# Building a nanobody against a RES family NAD+ phosphorylase, one step at a time

The target is a RES family NAD+ phosphorylase, and the sequence shown may be only one domain of it. Enzymes of this family break down NAD+, a cofactor cells depend on.

Target sequence: MRLWRLTRAPFAAAAFDGTGAARGGARWNSRGVHVAYGSSSRALAILEVLVHVTRENAPGDYVFIEAEVPDDAIDRLDAAQLPAGWRTEPPPPSLRAVGDEWVRTNRSLALRVPSAVVPEECNVLVNPRHARFAELRIQGSPQPMILDPRLLERIG

The binder is a nanobody, a single antibody domain that reaches its target mainly through three loops, CDR1, CDR2 and CDR3. Residues are numbered sequentially along the chain shown, not by an antibody scheme.

Starting design: QVQLQESGGGLVMTGGSLRLSCAVSGRTFLLGTVAWFRQAPGKEREFVSGMNVIEEKTYSADSVKDRFTISRDKTKNTVYLQMNSLKPEDTAVYYCAAKHPKDDDDEYDEKTYNYWGQGTQVTVSS

Predicted complex (target, then binder):
Amino acid sequence: MRLWRLTRAPFAAAAFDGTGAARGGARWNSRGVHVAYGSSSRALAILEVLVHVTRENAPGDYVFIEAEVPDDAIDRLDAAQLPAGWRTEPPPPSLRAVGDEWVRTNRSLALRVPSAVVPEECNVLVNPRHARFAELRIQGSPQPMILDPRLLERIG
Amino acid sequence: QVQLQESGGGLVMTGGSLRLSCAVSGRTFLLGTVAWFRQAPGKEREFVSGMNVIEEKTYSADSVKDRFTISRDKTKNTVYLQMNSLKPEDTAVYYCAAKHPKDDDDEYDEKTYNYWGQGTQVTVSS
């Protein structure tokens, strides 16, 4: 399965080490738990960034990192297994608990989860401390992504 | 897919104690609540005690809340039911059950539980 991570250029070499998410926690992990967040498409990766940026704070140095994870290294979580309010901001604590338990049990290299932004599409969580982490393959070099200025005009 | 296996049932005298174990395996990240139900001969299955493993909040039926304690060993993926001061009316088959992390479900309603064990017999003799 291919996945895309959008990050800033200085962090491209460590894109999948999970350090950023561990620092503050995220939708699917508590603080201190290392998880790298990828998306199933470039468009979804852009949308996931857009929900957190403004015109004033949007970095100009985004790059796409394309990676591939073996299909047999991916477990799956469906929205039907989640509380009805799983898409809210802030997310219900059960989402972090699910991700933390997945990491703790070392169940799989990756976990396919529904996107809170586009629920019919998926994000791909990667456990950088999983024994199969070396099977995550970076495809090519980081590719510059310039955010279309019209997208920022409508954020406010 | 979560698998549940009960153990620890048996024969005990009135006033005695037993500890039931529910070993949980498989995709344990799907767990929201783990609970014990029981069914006595000729009666409907009833809720005994449960734990929301995310919040670590416990629930017990009024008839057992002063005598039964539910606990969890996270490292062994095992949930325990400590049963003290046992009475003949506690005689039943005890089932371990589990459900997904849902925030609008009734923890007391067996119909909301996705996974069930095979049961273990507890017999309390006078």

Every structure and every verdict on binding here is computed by a model; nothing was measured in a laboratory.

In the starting model, CDR1 does much of the work. Binder Phe29 sits against target Asp75, Leu77, Val98, Glu101, Trp102, Arg107 and Leu111. Beside it, binder Arg27 forms a salt bridge with target Asp75 and a hydrogen bond to the backbone of target Arg76, while binder Thr28 hydrogen-bonds to target Glu101. Binder Leu30 and His100 rest on target Gln81, and Ile54 in CDR2 lies against target Ser94 and Ala97. In CDR3, Lys102 hydrogen-bonds to the backbone of target Ala80 and Asp103 touches target Pro83. The framework helps too, with Lys74 and Asn77 both hydrogen-bonding to target Arg104.

Each step below changes the working design, the best one so far by prediction.

**Step 1.** The combined p.Leu30Ile, p.Gly32Ser and p.His100Leu change is predicted to hurt binding badly, so the working design stays as it was. Leu30 in CDR1 and His100 in CDR3 both rested on target Gln81, while Gly32 in CDR1 had no steady contact. The model gives no reliable placement for the variant, so its new contacts can't be read. The old contacts alone don't explain so large a loss, and the three substitutions can't be separated.

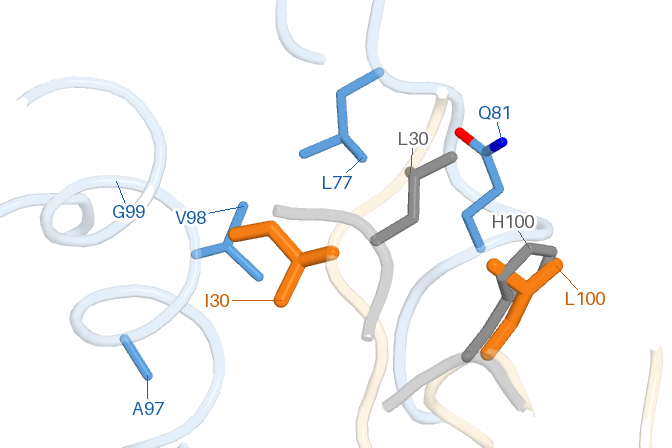
Close-up of p.Leu30Ile and p.His100Leu, with the old side chains gray, the new ones orange and target residues, including Gln81 and Val98, blue. The close-ups each come from a single predicted structure, whose polar contacts are dashed; only those that persist from model to model count as bonds in the text.

**Step 2.** The p.Arg27Thr, p.Leu30Met variant is predicted to bind far less strongly, and it is set aside. Both residues are in CDR1. Arg27 held target Asp75 through a salt bridge and also bonded to the backbone of target Arg76; Leu30 lay on target Gln81. Threonine has no charge to offer the aspartate, which may explain part of the loss, though the methionine could contribute.

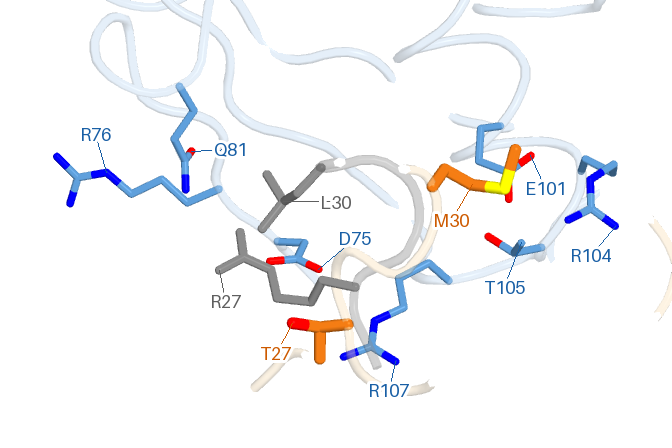
Close-up of p.Arg27Thr and p.Leu30Met, with target Asp75, Arg76 and Gln81 among the residues drawn.

**Step 3.** Status of p.Arg27Ser with p.Lys102Gln: predicted affinity is far below that of the working design, which remains unchanged. Serine in CDR1 replaces the arginine that paired with target Asp75, and glutamine in CDR3 replaces the lysine that bonded to the backbone of target Ala80. Both substitutions remove a positive charge, and at position 27 that is a likely handicap beside the acidic Asp75. Which one costs more is unknown.

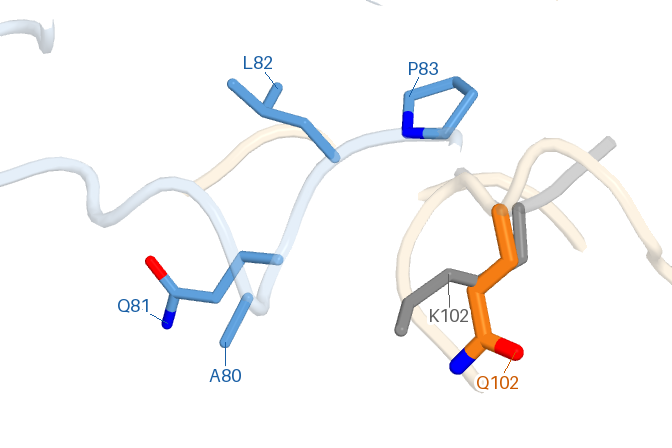
Close-up of p.Lys102Gln, with target Ala80, Gln81, Leu82 and Pro83 drawn.

**Step 4.** The p.Phe29Arg change is predicted to hurt binding severely, and it is not kept. This is a single substitution, so the verdict belongs to position 29 alone. Phe29, in CDR1, touched a broad set of target residues, including Leu77, Val98, Trp102 and Leu111. Arginine swaps an aromatic, greasy side chain for a charged one, which probably suits those hydrophobic residues poorly.

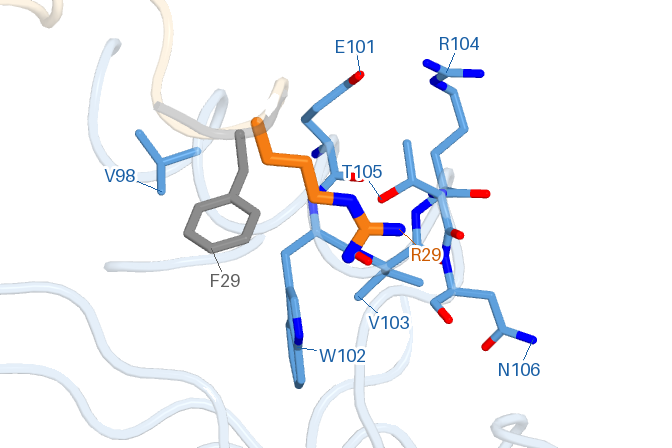
Close-up of p.Phe29Arg, with target Val98, Glu101 and Trp102 among the residues drawn.

**Step 5.** The p.Thr28Asn, p.Phe29His, p.Lys102Ile variant is predicted to bind much less strongly, so the working design carries on without it. Thr28 gave a hydrogen bond to target Glu101, Phe29 filled its hydrophobic neighborhood, and Lys102 in CDR3 reached the backbone of target Ala80. Histidine is still aromatic but more polar than phenylalanine, a plausible weakness here. With three contact residues altered together, the blame can't be divided.

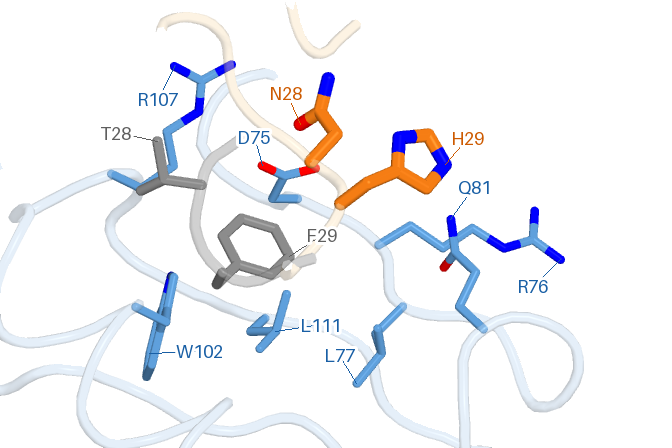
Close-up of p.Thr28Asn and p.Phe29His, with target Leu77, Trp102 and Leu111 among the residues drawn.

**Step 6.** Status of p.Arg27Met, p.Ile54Val and p.Asp104Asn: affinity is predicted to fall below the working design, plainly though less drastically than in the steps so far. The group is dropped. Methionine is long but uncharged, so it can't replace the salt bridge from Arg27 to target Asp75. Ile54 in CDR2 lay on target Ser94 and Ala97, and valine is slightly smaller; Asp104 in CDR3 had no steady contact. The missing charge is a likely factor, not a proven one.

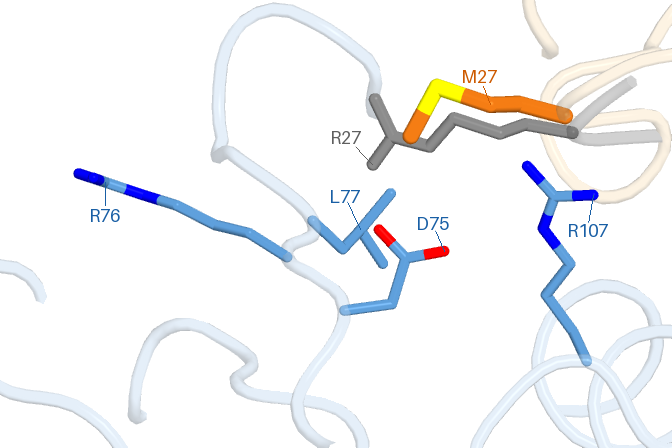
Close-up of p.Arg27Met, with target Asp75, Arg76, Leu77 and Arg107 drawn.

**Step 7.** The p.Leu30Phe, p.His100Tyr and p.Asp103Ile change is predicted to hurt binding heavily, leaving the working design in place. Leu30 and His100 both sat on target Gln81, and Asp103 in CDR3 touched target Pro83. Phenylalanine and tyrosine are both bulkier than what they replace, so crowding around Gln81 is possible. The model settles on no dependable arrangement, and the three effects stay tangled.

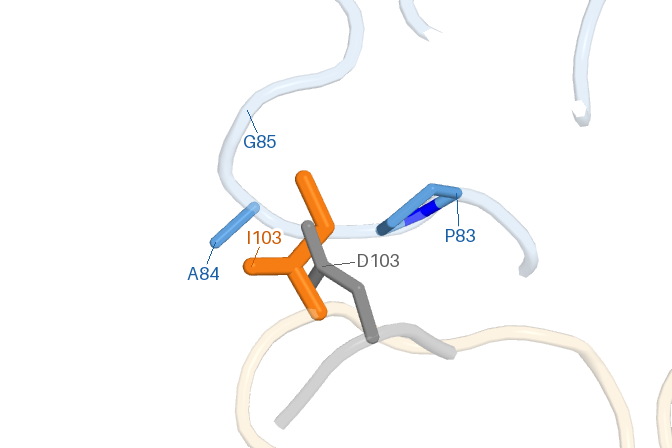
Close-up of p.Asp103Ile, with target Pro83, Ala84 and Gly85 drawn.

**Step 8.** The p.Arg27Lys, p.His100Asn variant is predicted to bind more strongly, and it becomes the new working design. Lys27 keeps the salt bridge with target Asp75, gives up the bond to the backbone of target Arg76, and now lies against target Arg107. Asn100 still rests on target Gln81, as His100 did. Keeping a positive charge at position 27 fits the acidic partner, but the gain can't be assigned to either substitution.

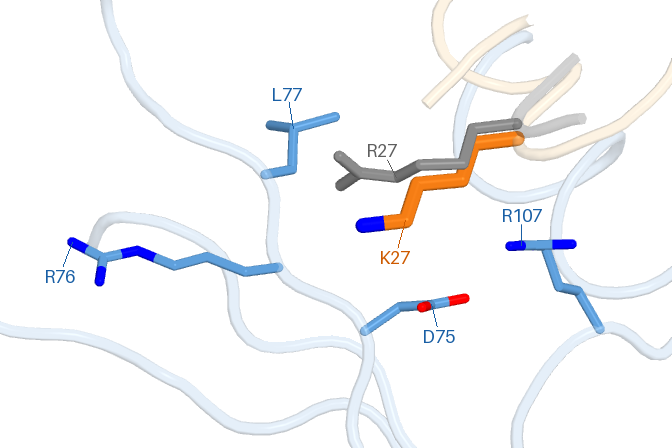
Close-up of p.Arg27Lys, with target Asp75, Arg76, Leu77 and Arg107 drawn.

**Step 9.** Status of p.Pro101Glu: predicted affinity is far lower than the working design's, and proline stays. Pro101 is in CDR3, where it touches target Val98. Glutamate puts a negative charge next to that hydrophobic valine, which is probably unfavorable. No trustworthy pose emerges to show where the new side chain would go.

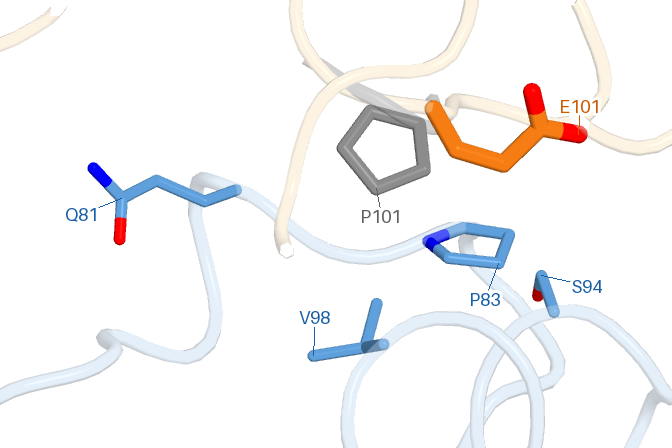
Close-up of p.Pro101Glu, with target Gln81, Pro83, Ser94 and Val98 drawn.

**Step 10.** The p.Pro101Met change is predicted to help binding, and it is carried forward. Met101 keeps the contact with target Val98 and adds one with target Pro83. Nearby, binder Lys102 now lies on target Gln81, while Asn100 lets go of it, and the close approach of like charges between binder Lys74 and target Arg104 disappears. A longer hydrophobic side chain probably suits this valine and proline.

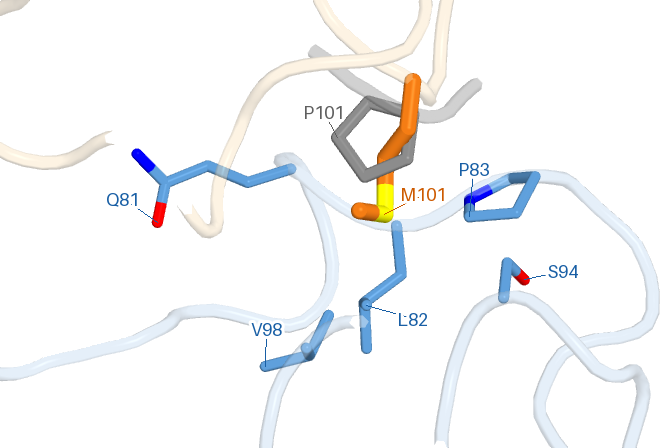
Close-up of p.Pro101Met, with target Leu82, Pro83 and Val98 among the residues drawn.

**Step 11.** The p.Phe29Asp, p.Leu30Gln, p.Met101Asn variant is predicted to bind far less strongly, so none of it is kept. Phe29 and Leu30 in CDR1 and Met101 in CDR3 are all hydrophobic residues in contact with the target, with Met101 on target Pro83 and Val98. All three replacements are polar or charged, a likely mismatch for these surroundings. Their separate shares remain unknown.

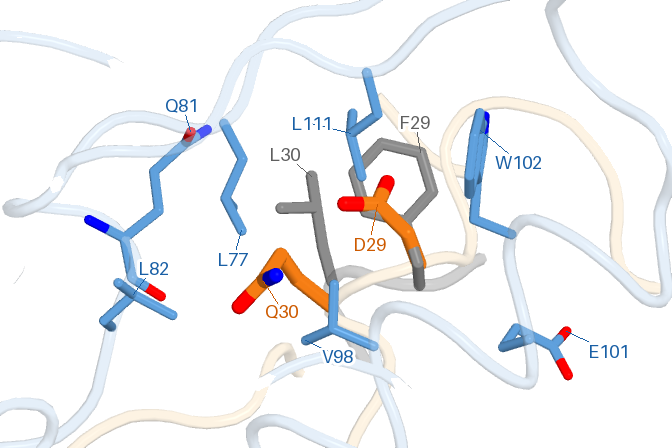
Close-up of p.Phe29Asp and p.Leu30Gln, with target Leu77, Gln81 and Trp102 among the residues drawn.

**Step 12.** Status of p.Lys27Arg, p.Lys57Thr and p.Asp105Gly: affinity is predicted to improve over the working design, and all three are adopted. By this point Lys27 was modelled only against target Arg107. Arg27 restores the salt bridge with target Asp75 and the bond to the backbone of target Arg76, though it also sits near the like charge of Arg107. Positions 57 in CDR2 and 105 in CDR3 have no steady contact before or after. The regained salt bridge may help, but the other two substitutions could matter as well.

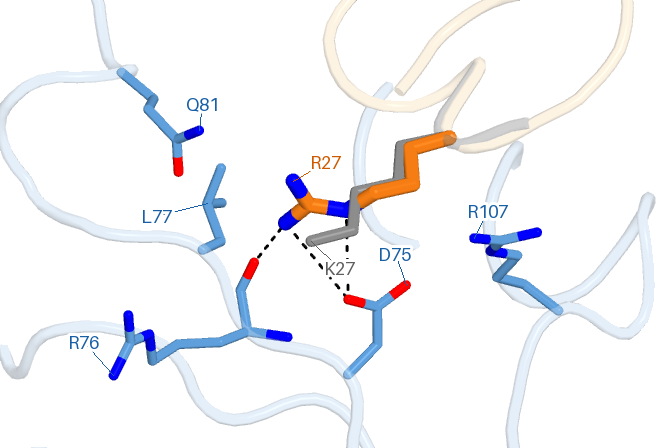
Close-up of p.Lys27Arg, with target Asp75, Arg76 and Arg107 among the residues drawn.

**Step 13.** The p.Arg27Gly, p.Phe29Leu and p.Lys102Trp change is predicted to hurt binding greatly, and the working design is retained. Glycine has no side chain with which to hold target Asp75. Leucine is hydrophobic but not aromatic, and tryptophan replaces a lysine that lay on target Ala80, Gln81 and Leu82. Losing the charge at position 27 is a reasonable suspect among the three.

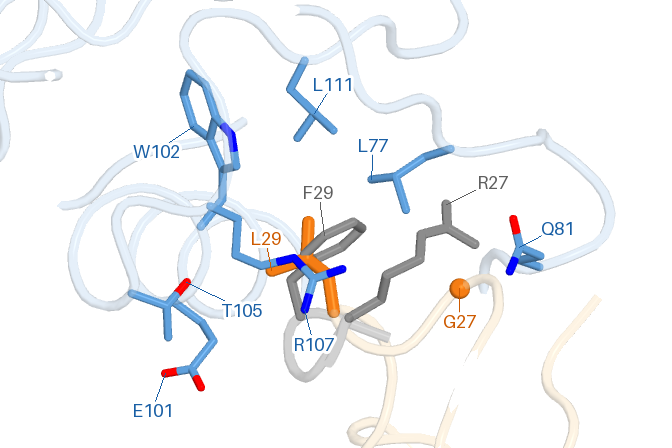
Close-up of p.Arg27Gly and p.Phe29Leu, with target Leu77, Trp102 and Arg107 among the residues drawn.

**Step 14.** The p.Thr28Arg variant is predicted to bind much less strongly, so threonine stays. Thr28 in CDR1 bonded to target Glu101 and lay against it. Arg28 instead pairs with target Asp78 and crowds the like-charged target Arg76. The whole pose shifts, and binder Arg27 loses its salt bridge with target Asp75. One new salt bridge seems not to repay that disruption, perhaps partly because of the repulsion from Arg76.

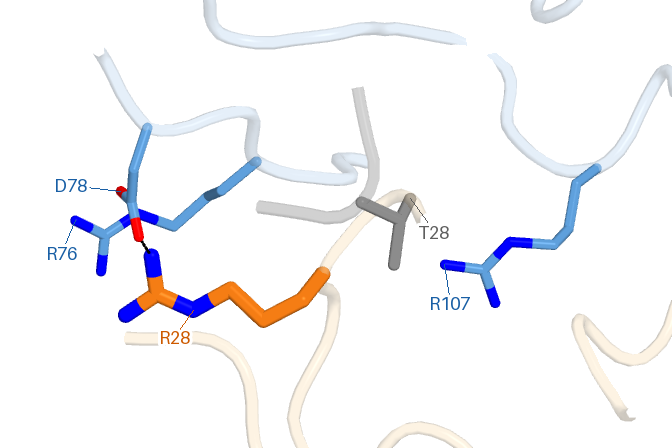
Close-up of p.Thr28Arg, with target Arg76, Asp78 and Arg107 drawn.

**Step 15.** Status of p.Gly26Gln with p.Phe29Tyr: predicted affinity drops far below the working design, and neither is kept. Gly26 only grazed target Arg107, and Gln26 makes no steady contact. Tyr29 gains hydrogen bonds, including one to target Glu101, but loses its contacts with target Leu77 and Val98. The pose moves, and Arg27 again loses its salt bridge with target Asp75. Tyrosine's added polarity may suit this spot less well, though Gln26 could share the blame.

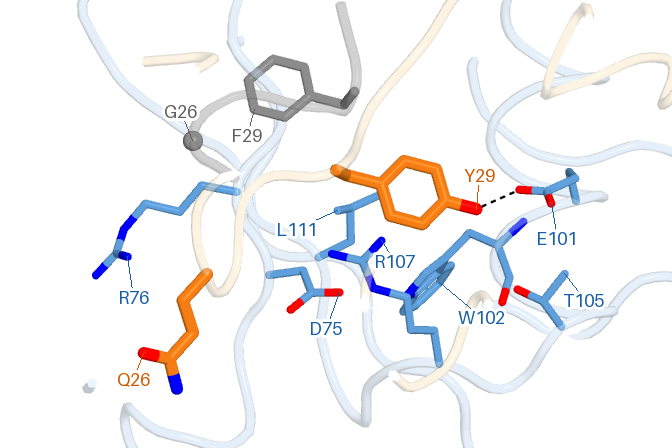
Close-up of p.Gly26Gln and p.Phe29Tyr, with target Asp75, Glu101 and Trp102 among the residues drawn.

**Step 16.** The p.Gly26Ala, p.Leu30Ala and p.Lys102Arg change is predicted to hurt binding strongly, and the working design is untouched. Alanine at position 30 is much smaller than the leucine that lay on target Gln81, so lost contact is a likely factor. Lys102Arg keeps the positive charge near target Ala80, Gln81 and Leu82, yet the group still fails in the model. No single culprit can be named.

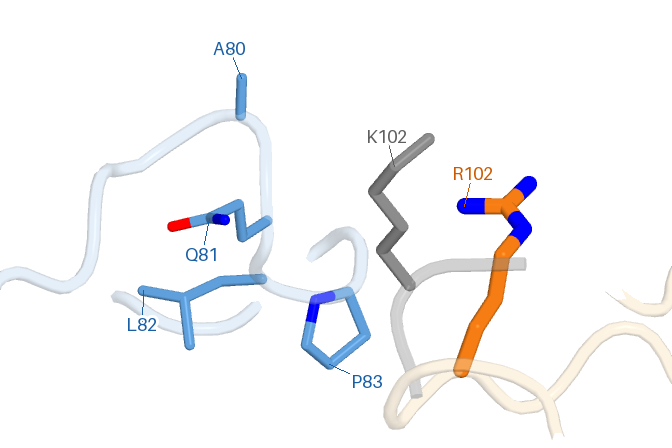
Close-up of p.Lys102Arg, with target Ala80, Gln81, Leu82 and Pro83 drawn.

**Step 17.** The p.Met101Phe variant is predicted to bind far less strongly, and methionine stays. Phe101 actually touches more of the target, adding Leu82 and Ser94 to Pro83 and Val98. Elsewhere, though, Thr28 no longer lies on target Glu101, Leu30 leaves Gln81, and Ile54 leaves Pro93. The bulkier, rigid ring may cost more in its surroundings than it gains locally.

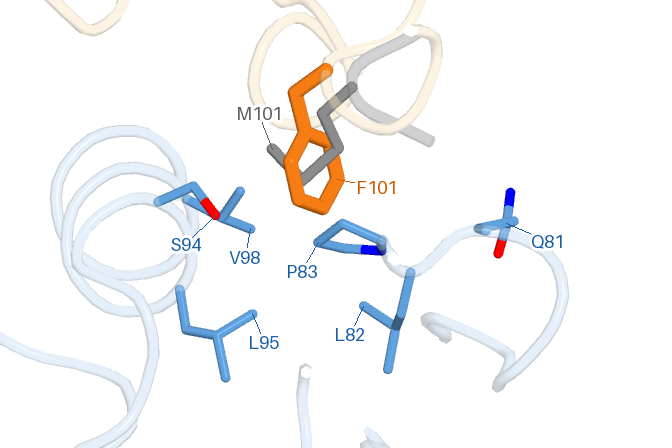
Close-up of p.Met101Phe, with target Leu82, Pro83, Ser94 and Val98 among the residues drawn.

**Step 18.** Status of p.Val53Leu, p.Asn100Leu and p.Asp103Asn: affinity is predicted to improve over the working design, and all three are taken up. Position 53 is in CDR2; 100 and 103 are in CDR3. None has a steady target contact before or after, so the contacts don't explain the gain, and it can't be pinned on any one of them.

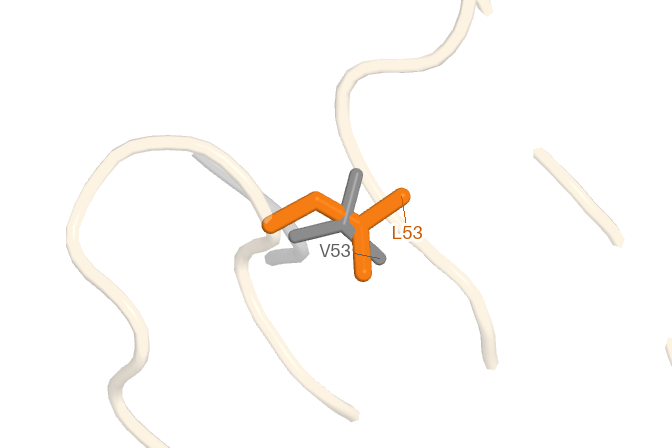
Close-up of p.Val53Leu, with no target residue close enough to be drawn.

That last variant is the overall best, with predicted binding far stronger than the starting design's.

Final design: QVQLQESGGGLVMTGGSLRLSCAVSGRTFLLGTVAWFRQAPGKEREFVSGMNLIEETTYSADSVKDRFTISRDKTKNTVYLQMNSLKPEDTAVYYCAAKLMKNDGDEYDEKTYNYWGQGTQVTVSS

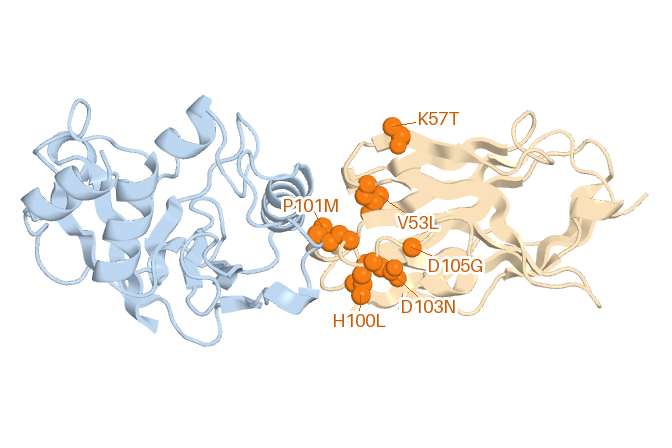
The whole final complex, target pale blue and binder pale orange, with the side chains that differ from the start shown as orange spheres.

## What this target wants from a binder

The predictions favor a CDR1 built around phenylalanine at position 29, set among target Leu77, Val98, Trp102 and Leu111. Every replacement tried there fared far worse: charged, polar, aliphatic, even tyrosine. Only arginine was tested alone, so that evidence is the cleanest.

Next to it, position 27 favors a positive charge facing target Asp75. Arginine and lysine both appear in improved designs, while every uncharged replacement came in a losing group. Threonine at 28 suits target Glu101, and arginine there is predicted to be very harmful by itself.

Position 101 in CDR3 wants a flexible, hydrophobic side chain of moderate size against target Pro83 and Val98. Methionine beats proline in the predictions, whereas glutamate and phenylalanine each fail alone; asparagine failed only in company.

Other advice is softer. Leucine at 30 and lysine at 102 are best left in place, since every group that changed them lost, but neither was tested alone. The same caution applies to isoleucine at 54, which lies on target Pro93, Ser94 and Ala97. Framework residues Arg72, Lys74 and Asn77 engage target Glu101 and Arg104 in the final model and were never varied. Positions 100 and 103 give no firm rule, because changes there appear in both losing and winning groups.

Above all, the predictions favor protecting the CDR1 contacts and avoiding charge or excess bulk where the target is hydrophobic. More contacts at one residue do not guarantee a better design if its neighbors lose theirs.